Q: The target is a DUF1993 domain-containing protein from Chitinimonas taiwanensis.

Target sequence: MSVDLYSAAVPVLQRYLQQLRQLLAKAASAAQAQGLDEHAVLAARLVPDMFGVAQQAQIAIGFARRACAPLLDMEAELANQPQTSFGTLDAYAAATLHWLAHIDATRFNAAAERPIHSEAGFAQLQLPGQQHVLHYALPNFFFHLSLCYAGLRAQGLPLSKQDFDGLHAYPAGFSFEAKPTT

Starting minibinder, 70 residues: SSSPEEEMEEQLREVLKRRGLSDVSEEIIEEALKELREQFAELGPPGPEEADYAVQQFLAKVRRLMRRRR

This is the structural model for those sequences.
């Protein structure tokens, strides 16, 4: 058995986009239950010179497309407006899952050693397809996804590692937060 | 000397040239830049790491505007 580039990348992106949708849904429900303003939660910044939660999520979703599109000589079709609500972020993640589902694995794998032209900020990158995916796009996808998670946690929302990866399991009703006894 | 905004916009134009989009009309470029300025006015200024977001948003706006004008 061997793992090709498609199998190492696209199912991983799909899994974590699905988890992002669940994370956003739980965050939206929890924020409403706590009476927190949706805009304030999604605009919150971990530090002043970083984008807030909504933009971190939007950038992460965009990296799932940017990981794949250049290998296929396709446009990533990134959202060209800020996604500033839980609903629009969820729709963008869902549209990106749909977009990923149509990737031709054979064409994707054929690009593993082909030079891929891309940008990192204003810098020009020219990397083999394998390096573009595994060394650039996937790490940046997780970088921004993690900042989205951390930003939501910093707002006091009851989120855990299980909400991030769907692999960490906790017993029903488990909480790290001590509850007052009445 | 040029402002940081003027420098960023010149760099964005260079990105278009490198992507082989140098035949995009000035009207489309200026509209995309206007939309980008409005977006950052709404979101607040990006930090040092967010130049990449600016590039990708600009390219997305240019491609959308090109589709509308065909």
């Amino acid at each position: 058995m061997s793992v090709d580039l498609y199998s190492a990348a696209v199912p991983v992106l799909q899994r974590y986009l699905q988890q992002l949708r669940q994370l956003l849904a739980k965050a939206a429900s929890a924020a409403q239950a706590q009476g927190l303003d949706e805009h304030a939660v999604l605009a919150a910044r971990l530090v002043p010179d970083m984008f807030g939660v909504a933009q971190q999520a939007q950038i992460a979703i965009g990296f799932a497309r940017r990981a794949c599109a250049p290998l296929l000589d396709m446009e990533a079709e990134l959202a060209n407006q800020p996604q500033t609500s839980f609903g629009t972020l969820d729709a963008y993640a869902a549209a990106t899952l749909h977009w990923l589902a149509h990737i031709d694995a054979t064409r994707f794998n054929a690009a593993a050693e082909r030079p891929i032209h891309s940008e990192a900020g204003f810098a020009q990158l020219q990397l083999p397809g394998q390096q573009h995916v595994l060394h650039y796009a996937l790490p940046n996808f997780f970088f921004h996804l993690s900042l989205c998670y951390a930003g939501l946690r910093a707002q006091g929302l009851p989120l855990s590692k299980q909400d991030f990866d769907g692999l960490h399991a906790y017993p029903a009703g488990f909480s790290f937060e001590a509850k007052p006894t009445t | 000397s040029s402002s940081p905004e003027e420098e960023m916009e010149e760099q964005l134009r260079e990105v278009l040239k490198r992507r082989g989009l140098s035949d995009v009309s000035e009207e489309i470029i200026e509209e995309a830049l206007k939309e980008l300025r409005e977006q950052f006015a709404e979101l607040g200024p990006p930090g040092p790491e967010e130049a990449d977001y600016a590039v990708q948003q600009f390219l997305a706006k240019v491609r959308r505007l090109m589709r509308r004008r065909r």

How does this design sit on the target?

A: Every structure and outcome here is computed, not measured. The binder's helix 3 makes most of the contacts, touching target Phe51, Arg66 and the loop around Asn80. Helix 1 meets target Glu119 and Phe122, while helix 2 reaches target Arg45 and Pro82.

Q: What happens with the binder mutations Tyr53 to Thr, Gln56 to Tyr, Leu59 to Arg and Lys61 to Leu?

A: All lie in helix 3. Tyr53 rests against target Phe51, Gln58 and Ile59, and Gln56 against target Arg66 and Leu78. Leu59 grazes target Glu119, and Lys61 hydrogen-bonds to target Asn80's backbone. The variant is far inferior by the score. It has no reliable pose, so lost aromatic packing at 53 is only a possible cause.

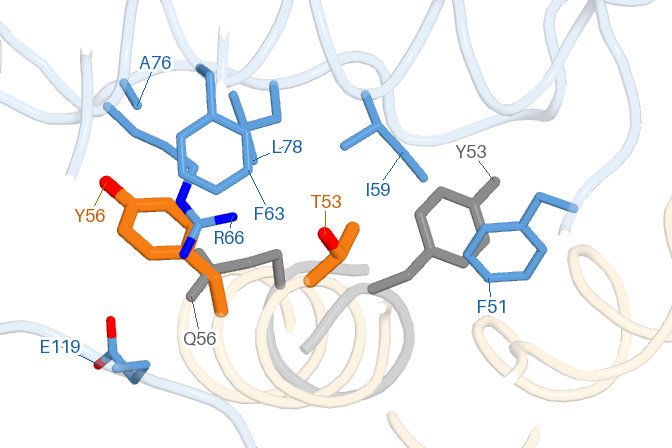
Gln56 to Tyr and Tyr53 to Thr, with old side chains gray, new ones orange, and target residues including Phe51 and Arg66 blue. Dashes in these pictures mark polar contacts in a single prediction; the description keeps to bonds found in a majority of the models.

Q: And Arg19 to Lys, Phe40 to Tyr and Gln57 to His?

A: Arg19 forms a salt bridge with target Glu119, and Phe40 touches target Phe51. Gln57 hydrogen-bonds to target Ala79's backbone and leans on neighboring Asn80. These mutations are predicted to impair binding greatly, leaving the placement too uncertain to explain why.

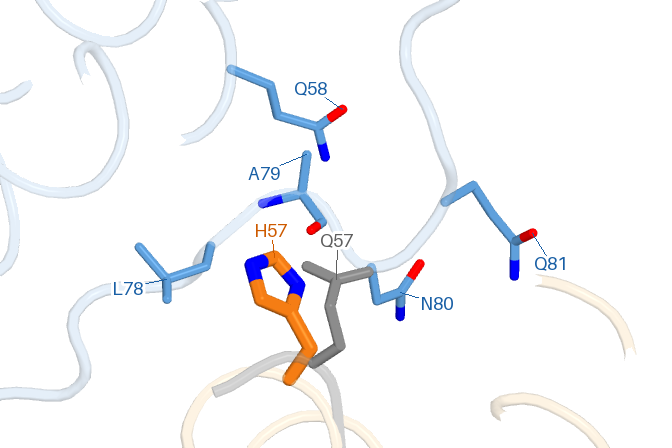
Gln57 to His beside target Ala79 and Asn80.

Q: What about Leu43 to Arg, Lys61 to Ala and Arg63 to Glu?

A: Leu43, in helix 2, lies against target Gln55 and Pro82, its backbone bonded to target Arg45. Lys61 holds target Asn80, and Arg63 pairs with target Glu75. This variant is inferior by the score. Arg43 hydrogen-bonds to target Gln55 but sits near target Arg45, which probably repels it. Positions 61 and 63 lose their contacts.

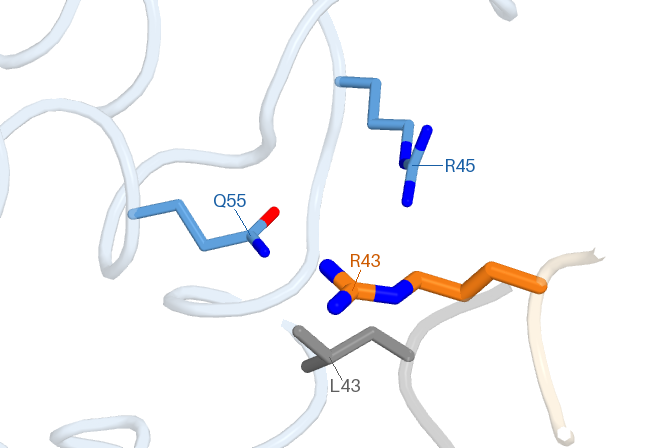
Leu43 to Arg near target Arg45 and Gln55, with the old binder overlaid on the new pose.

Q: Arg18 to Gln with Gln57 to Gly?

A: Arg18, in helix 1, bonds to target Phe122's backbone and touches target Gln124; Gln57 holds target Ala79. The pair is predicted to impair binding. Gln18 hardly reaches its partners, and Gly57 makes no lasting contact. Glycine may also loosen helix 3.

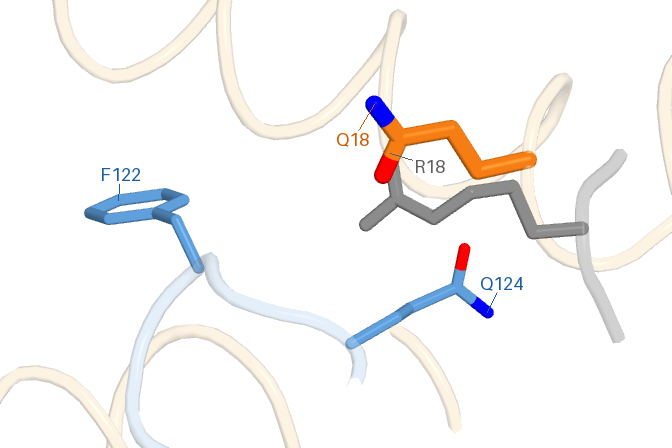
Arg18 to Gln beside target Phe122 and Gln124.

Q: Pro45 to Ala with Arg63 to Ser?

A: Pro45, in a binder loop, grazes target Arg45, while Arg63 bridges to target Glu75. The variant is superior by the score and becomes the working design. Ala45 has no stable partner and Ser63 only brushes Glu75, so the contacts do not explain the gain.

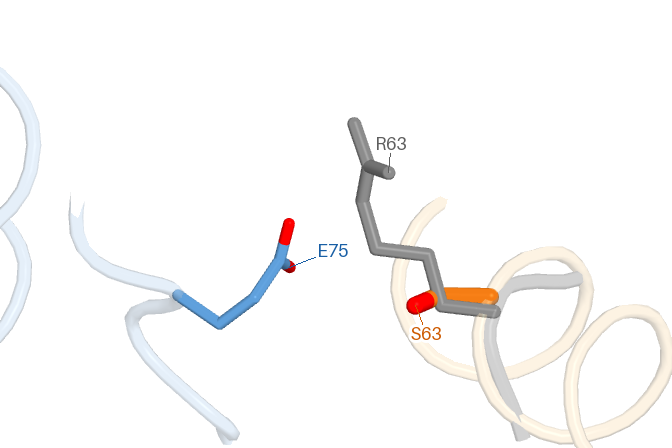
Arg63 to Ser beside target Glu75.

Q: How do Arg18 to Trp, Glu35 to Tyr, Pro46 to Trp and Val55 to Ser fare?

A: Arg18 bonds to target Phe122, Glu35 skims target Gln81, Pro46 touches target Phe51, and Val55 sits against target Glu119 and Phe122. The set is predicted to impair binding. Trp18 lies on target His117, Gln124 and Leu125, Tyr35 and Ser55 find target backbone bonds, and Trp46 is unengaged. Helix 3 loses contacts with target Asn80, which may outweigh the additions.

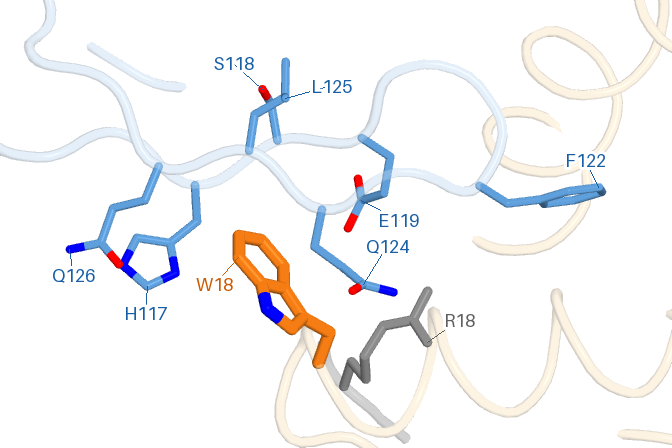
Arg18 to Trp near target His117, Gln124 and Leu125.

Q: Gln39 to Tyr, Gly44 to Val and Gln56 to Tyr?

A: Gln39 touches target Pro82, Gly44 has no regular partner, and Gln56 meets target Arg66 and Leu78. By the score, the result is far inferior. Tyr39 hydrogen-bonds to target Gln55 and Gln58, Val44's backbone to target Arg45, and Tyr56 to target Glu119. Yet helix 3 loses packing on target Leu78 and Asn80, perhaps displaced by the bulky rings.

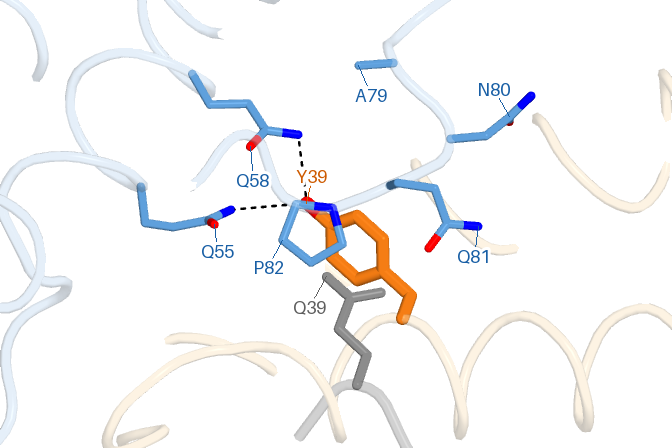
Gln39 to Tyr near target Gln55, Gln58 and Pro82.

Q: Leu43 to Gln with Gln57 to His?

A: Leu43 nestles against target Gln55 and Pro82, and Gln57 against target Ala79 and Asn80. This is predicted to impair binding severely, and no dependable pose emerges. His57 now appears in two poor variants, though never alone.

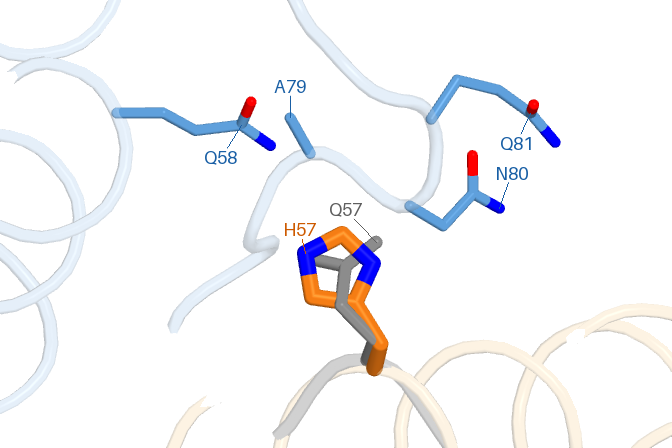
Gln57 to His near target Gln58, Ala79 and Asn80.

Q: What of Ser3 to Pro, Gln39 to Glu, Pro46 to Thr and Ala60 to Val?

A: Ser3 is unengaged; the others touch target Pro82, Phe51 and Asn80, respectively. The mutations are predicted to improve binding, and all enter the working design. Glu39 keeps its contact, while Pro3 and Thr46 have none that persists. Val60 reaches target Leu78 as well as Asn80, and that added hydrophobic packing plausibly helps.

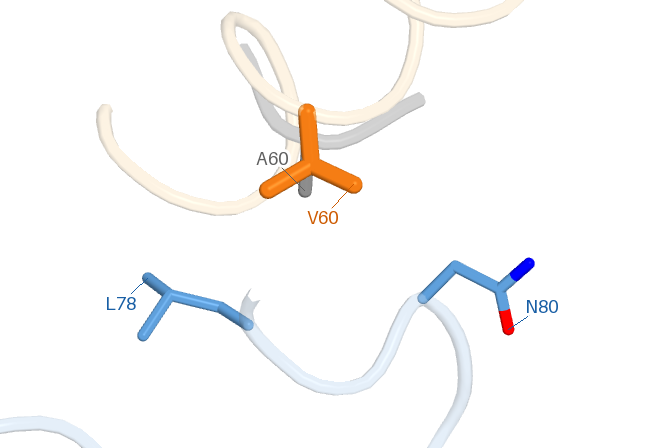
Ala60 to Val beside target Leu78 and Asn80.

Q: Arg18 to Ile, Tyr53 to Lys and Lys61 to Arg?

A: Arg18 and Lys61 bond to the target backbone at Phe122 and Asn80, and Tyr53 covers target Phe51 and Ile59. The variant is inferior by the score. Arg61 keeps its bond, but Ile18 cannot. Lys53 bonds to target Gln55 and gives up Ile59, suggesting that this hydrophobic patch prefers a ring.

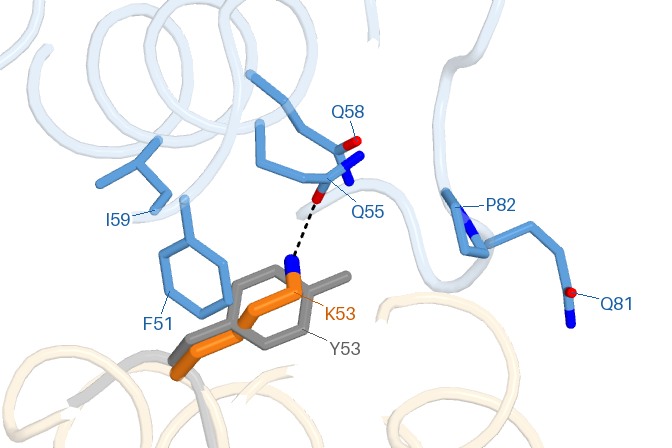
Tyr53 to Lys near target Phe51, Gln55 and Ile59.

Q: Glu50 to Gln, Asp52 to Glu, Arg64 to Phe and Arg67 to Lys?

A: Glu50 touches target Phe51. Asp52 pairs with target Arg66 and bonds to target Gly121's backbone. The two arginines graze target Asn80 and Glu75. Together the changes are predicted to impair binding. Glu52 keeps the salt bridge and meets target Phe63 but loses Gly121, so acid length may matter. The other new residues make little contact.

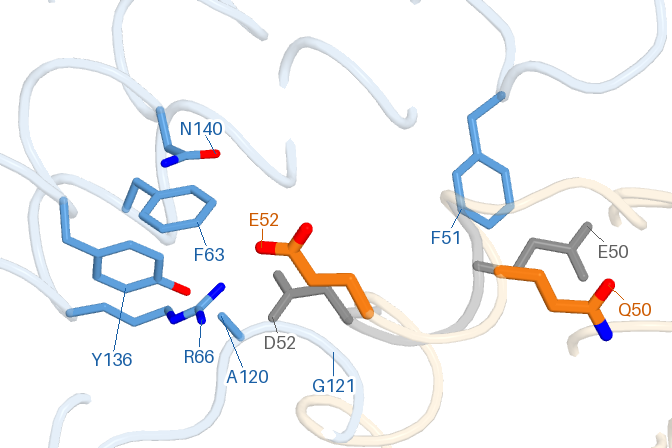
Asp52 to Glu and Glu50 to Gln near target Phe51, Arg66 and Gly121.

Q: Arg19 to Met with Leu59 to Arg?

A: Arg19 bridges to target Glu119, which Leu59 only brushes. The score is about level, and the working design stays. Met19 rests on Glu119 while Arg59 takes over the salt bridge, apparently compensating from another helix.

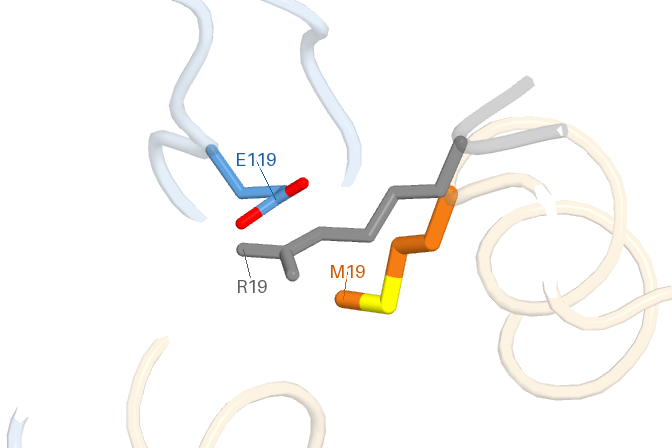
Arg19 to Met beside target Glu119.

Q: And Met8 to Glu, Gln11 to Leu, Glu30 to Gln and Arg68 to Glu?

A: Met8 and Gln11 touch target Phe122; the others lack steady partners. Predicted binding is essentially unchanged, and nothing is carried forward. Glu8 hardly reaches Phe122 and binder Arg18 loses its bond there, but Leu11 keeps packing on it, which may suffice.

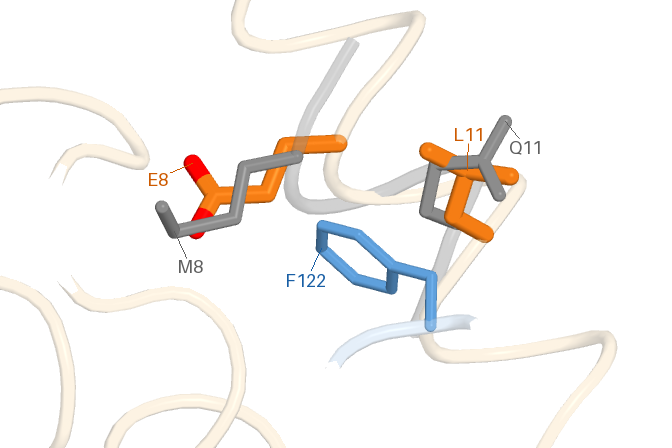
Gln11 to Leu and Met8 to Glu beside target Phe122.

Q: Leu12 to Met, Leu43 to Met, Asp52 to Phe and Arg67 to Leu?

A: Leu12 and Arg67 skim target Phe122 and Glu75. Leu43 meets target Arg45, Gln55 and Pro82, and Asp52 holds target Arg66 and Gly121. The variant is far inferior by the score and cannot be placed confidently. Phenylalanine cannot form Asp52's salt bridge, a plausible contributor.

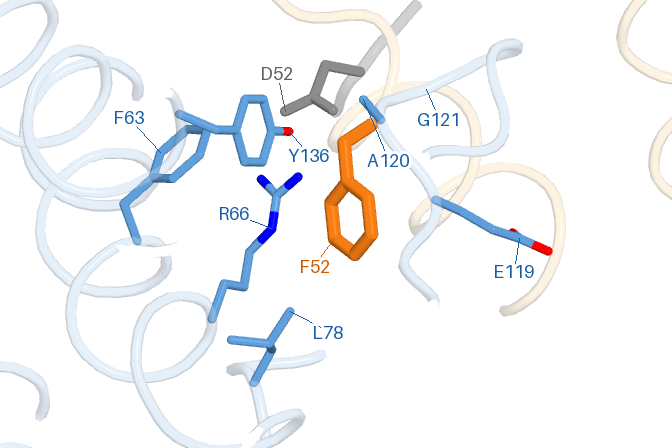
Asp52 to Phe near target Phe63, Arg66 and Gly121.

Q: How about Arg19 to Asp, Glu42 to Asp, Gln56 to Met and Gln57 to Leu?

A: Arg19 pairs with target Glu119, Glu42 grazes target Pro82, and the glutamines engage target Arg66, Leu78 and Ala79. The set is predicted to impair binding greatly. Without a trustworthy pose, reasons are tentative: Asp19 could repel Glu119, and Leu57's side chain cannot hydrogen-bond.

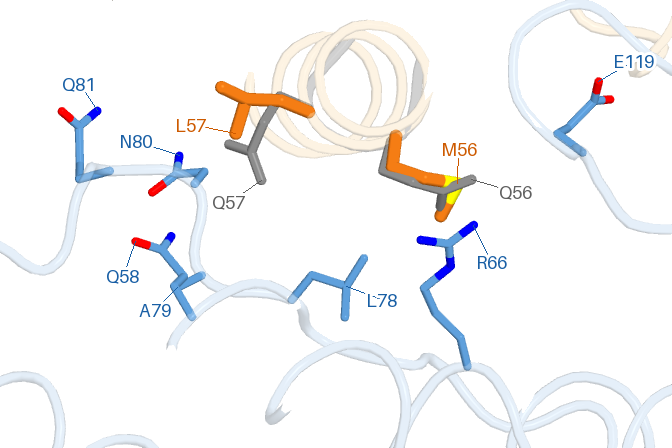
Gln56 to Met and Gln57 to Leu near target Arg66, Leu78 and Ala79.

Q: Leu43 to Ile, Glu50 to Ala and Ser63 to Arg?

A: Leu43 contacts target Arg45, Gln55 and Pro82, Glu50 touches target Phe51, and Ser63 brushes target Glu75. This variant is superior by the score and becomes the working design. Ile43 preserves leucine's contacts, Ala50 only grazes Phe51, and Arg63 restores the Glu75 salt bridge. That bridge may help here, though an earlier variant improved while losing it.

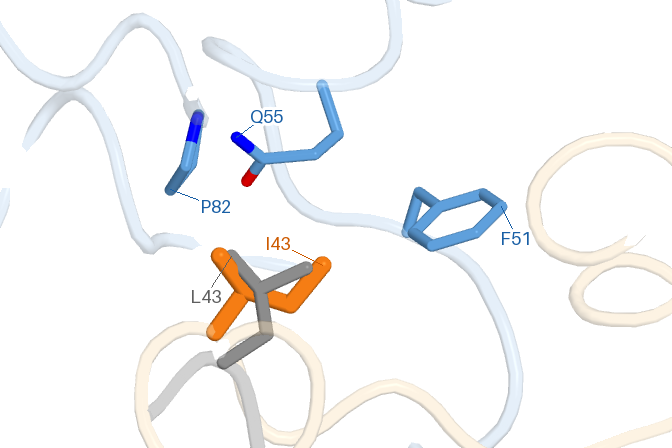
Leu43 to Ile near target Phe51, Gln55 and Pro82.

Q: Asp52 to Ser, Leu59 to Val, Lys61 to Met and Arg67 to Val?

A: Asp52 and Arg67 form salt bridges with target Arg66 and Glu75, Lys61 bonds to target Asn80, and Leu59 skims target Glu119. The result is far inferior by the score. Ser52 just reaches target Gly121 and the others disengage, so lost polar contacts are the likely cause.

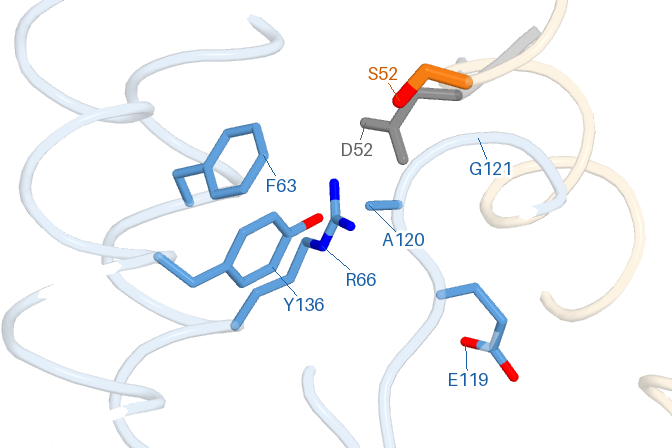
Asp52 to Ser near target Arg66 and Gly121.

Q: Which design comes out best overall?

A: The working design with Ser3 to Pro, Gln39 to Glu, Leu43 to Ile, Pro45 to Ala, Pro46 to Thr, Glu50 to Ala and Ala60 to Val, and with Arg63 restored. It is far superior to the start by the score, and its interface is predicted with confidence.

Its sequence: SSPPEEEMEEQLREVLKRRGLSDVSEEIIEEALKELREEFAEIGATGPEAADYAVQQFLVKVRRLMRRRR

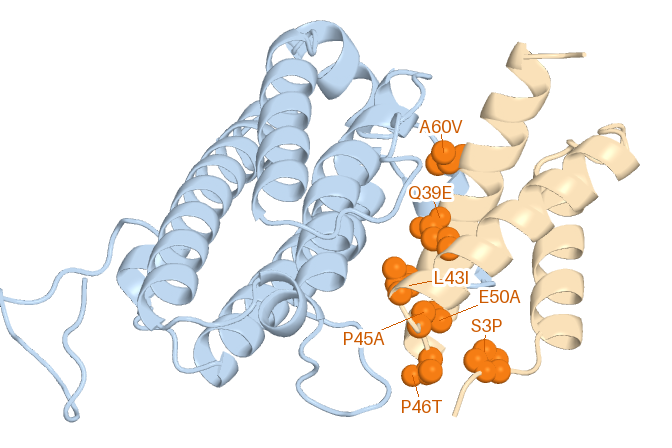
The final complex, with the target pale blue, the binder pale orange, and side chains that differ from the start as orange spheres.

Q: What does this target want from a binder?

A: Mutations come in groups, so single-position preferences are inferences. Along helix 3, the predictions favor a short acid at 52 for target Arg66 and Gly121, an aromatic ring at 53 for target Phe51 and Ile59, and glutamines at 56 and 57, valine at 60 and lysine at 61 along target Leu78 to Asn80. Arginines at 63 and 67 suit target Glu75, although Arg63 appears dispensable.

Elsewhere they favor a branched hydrophobic residue at 43, arginine at 18 near target Phe122 and Gln124, and a positive partner for target Glu119 at 19 or 59. They disfavor positive charge at 43, tyrosine at 56, and replacing Asp52 or Gln57. New contacts that come at the cost of helix 3's hold on the target's Asn80 loop tend to be a poor trade in these predictions.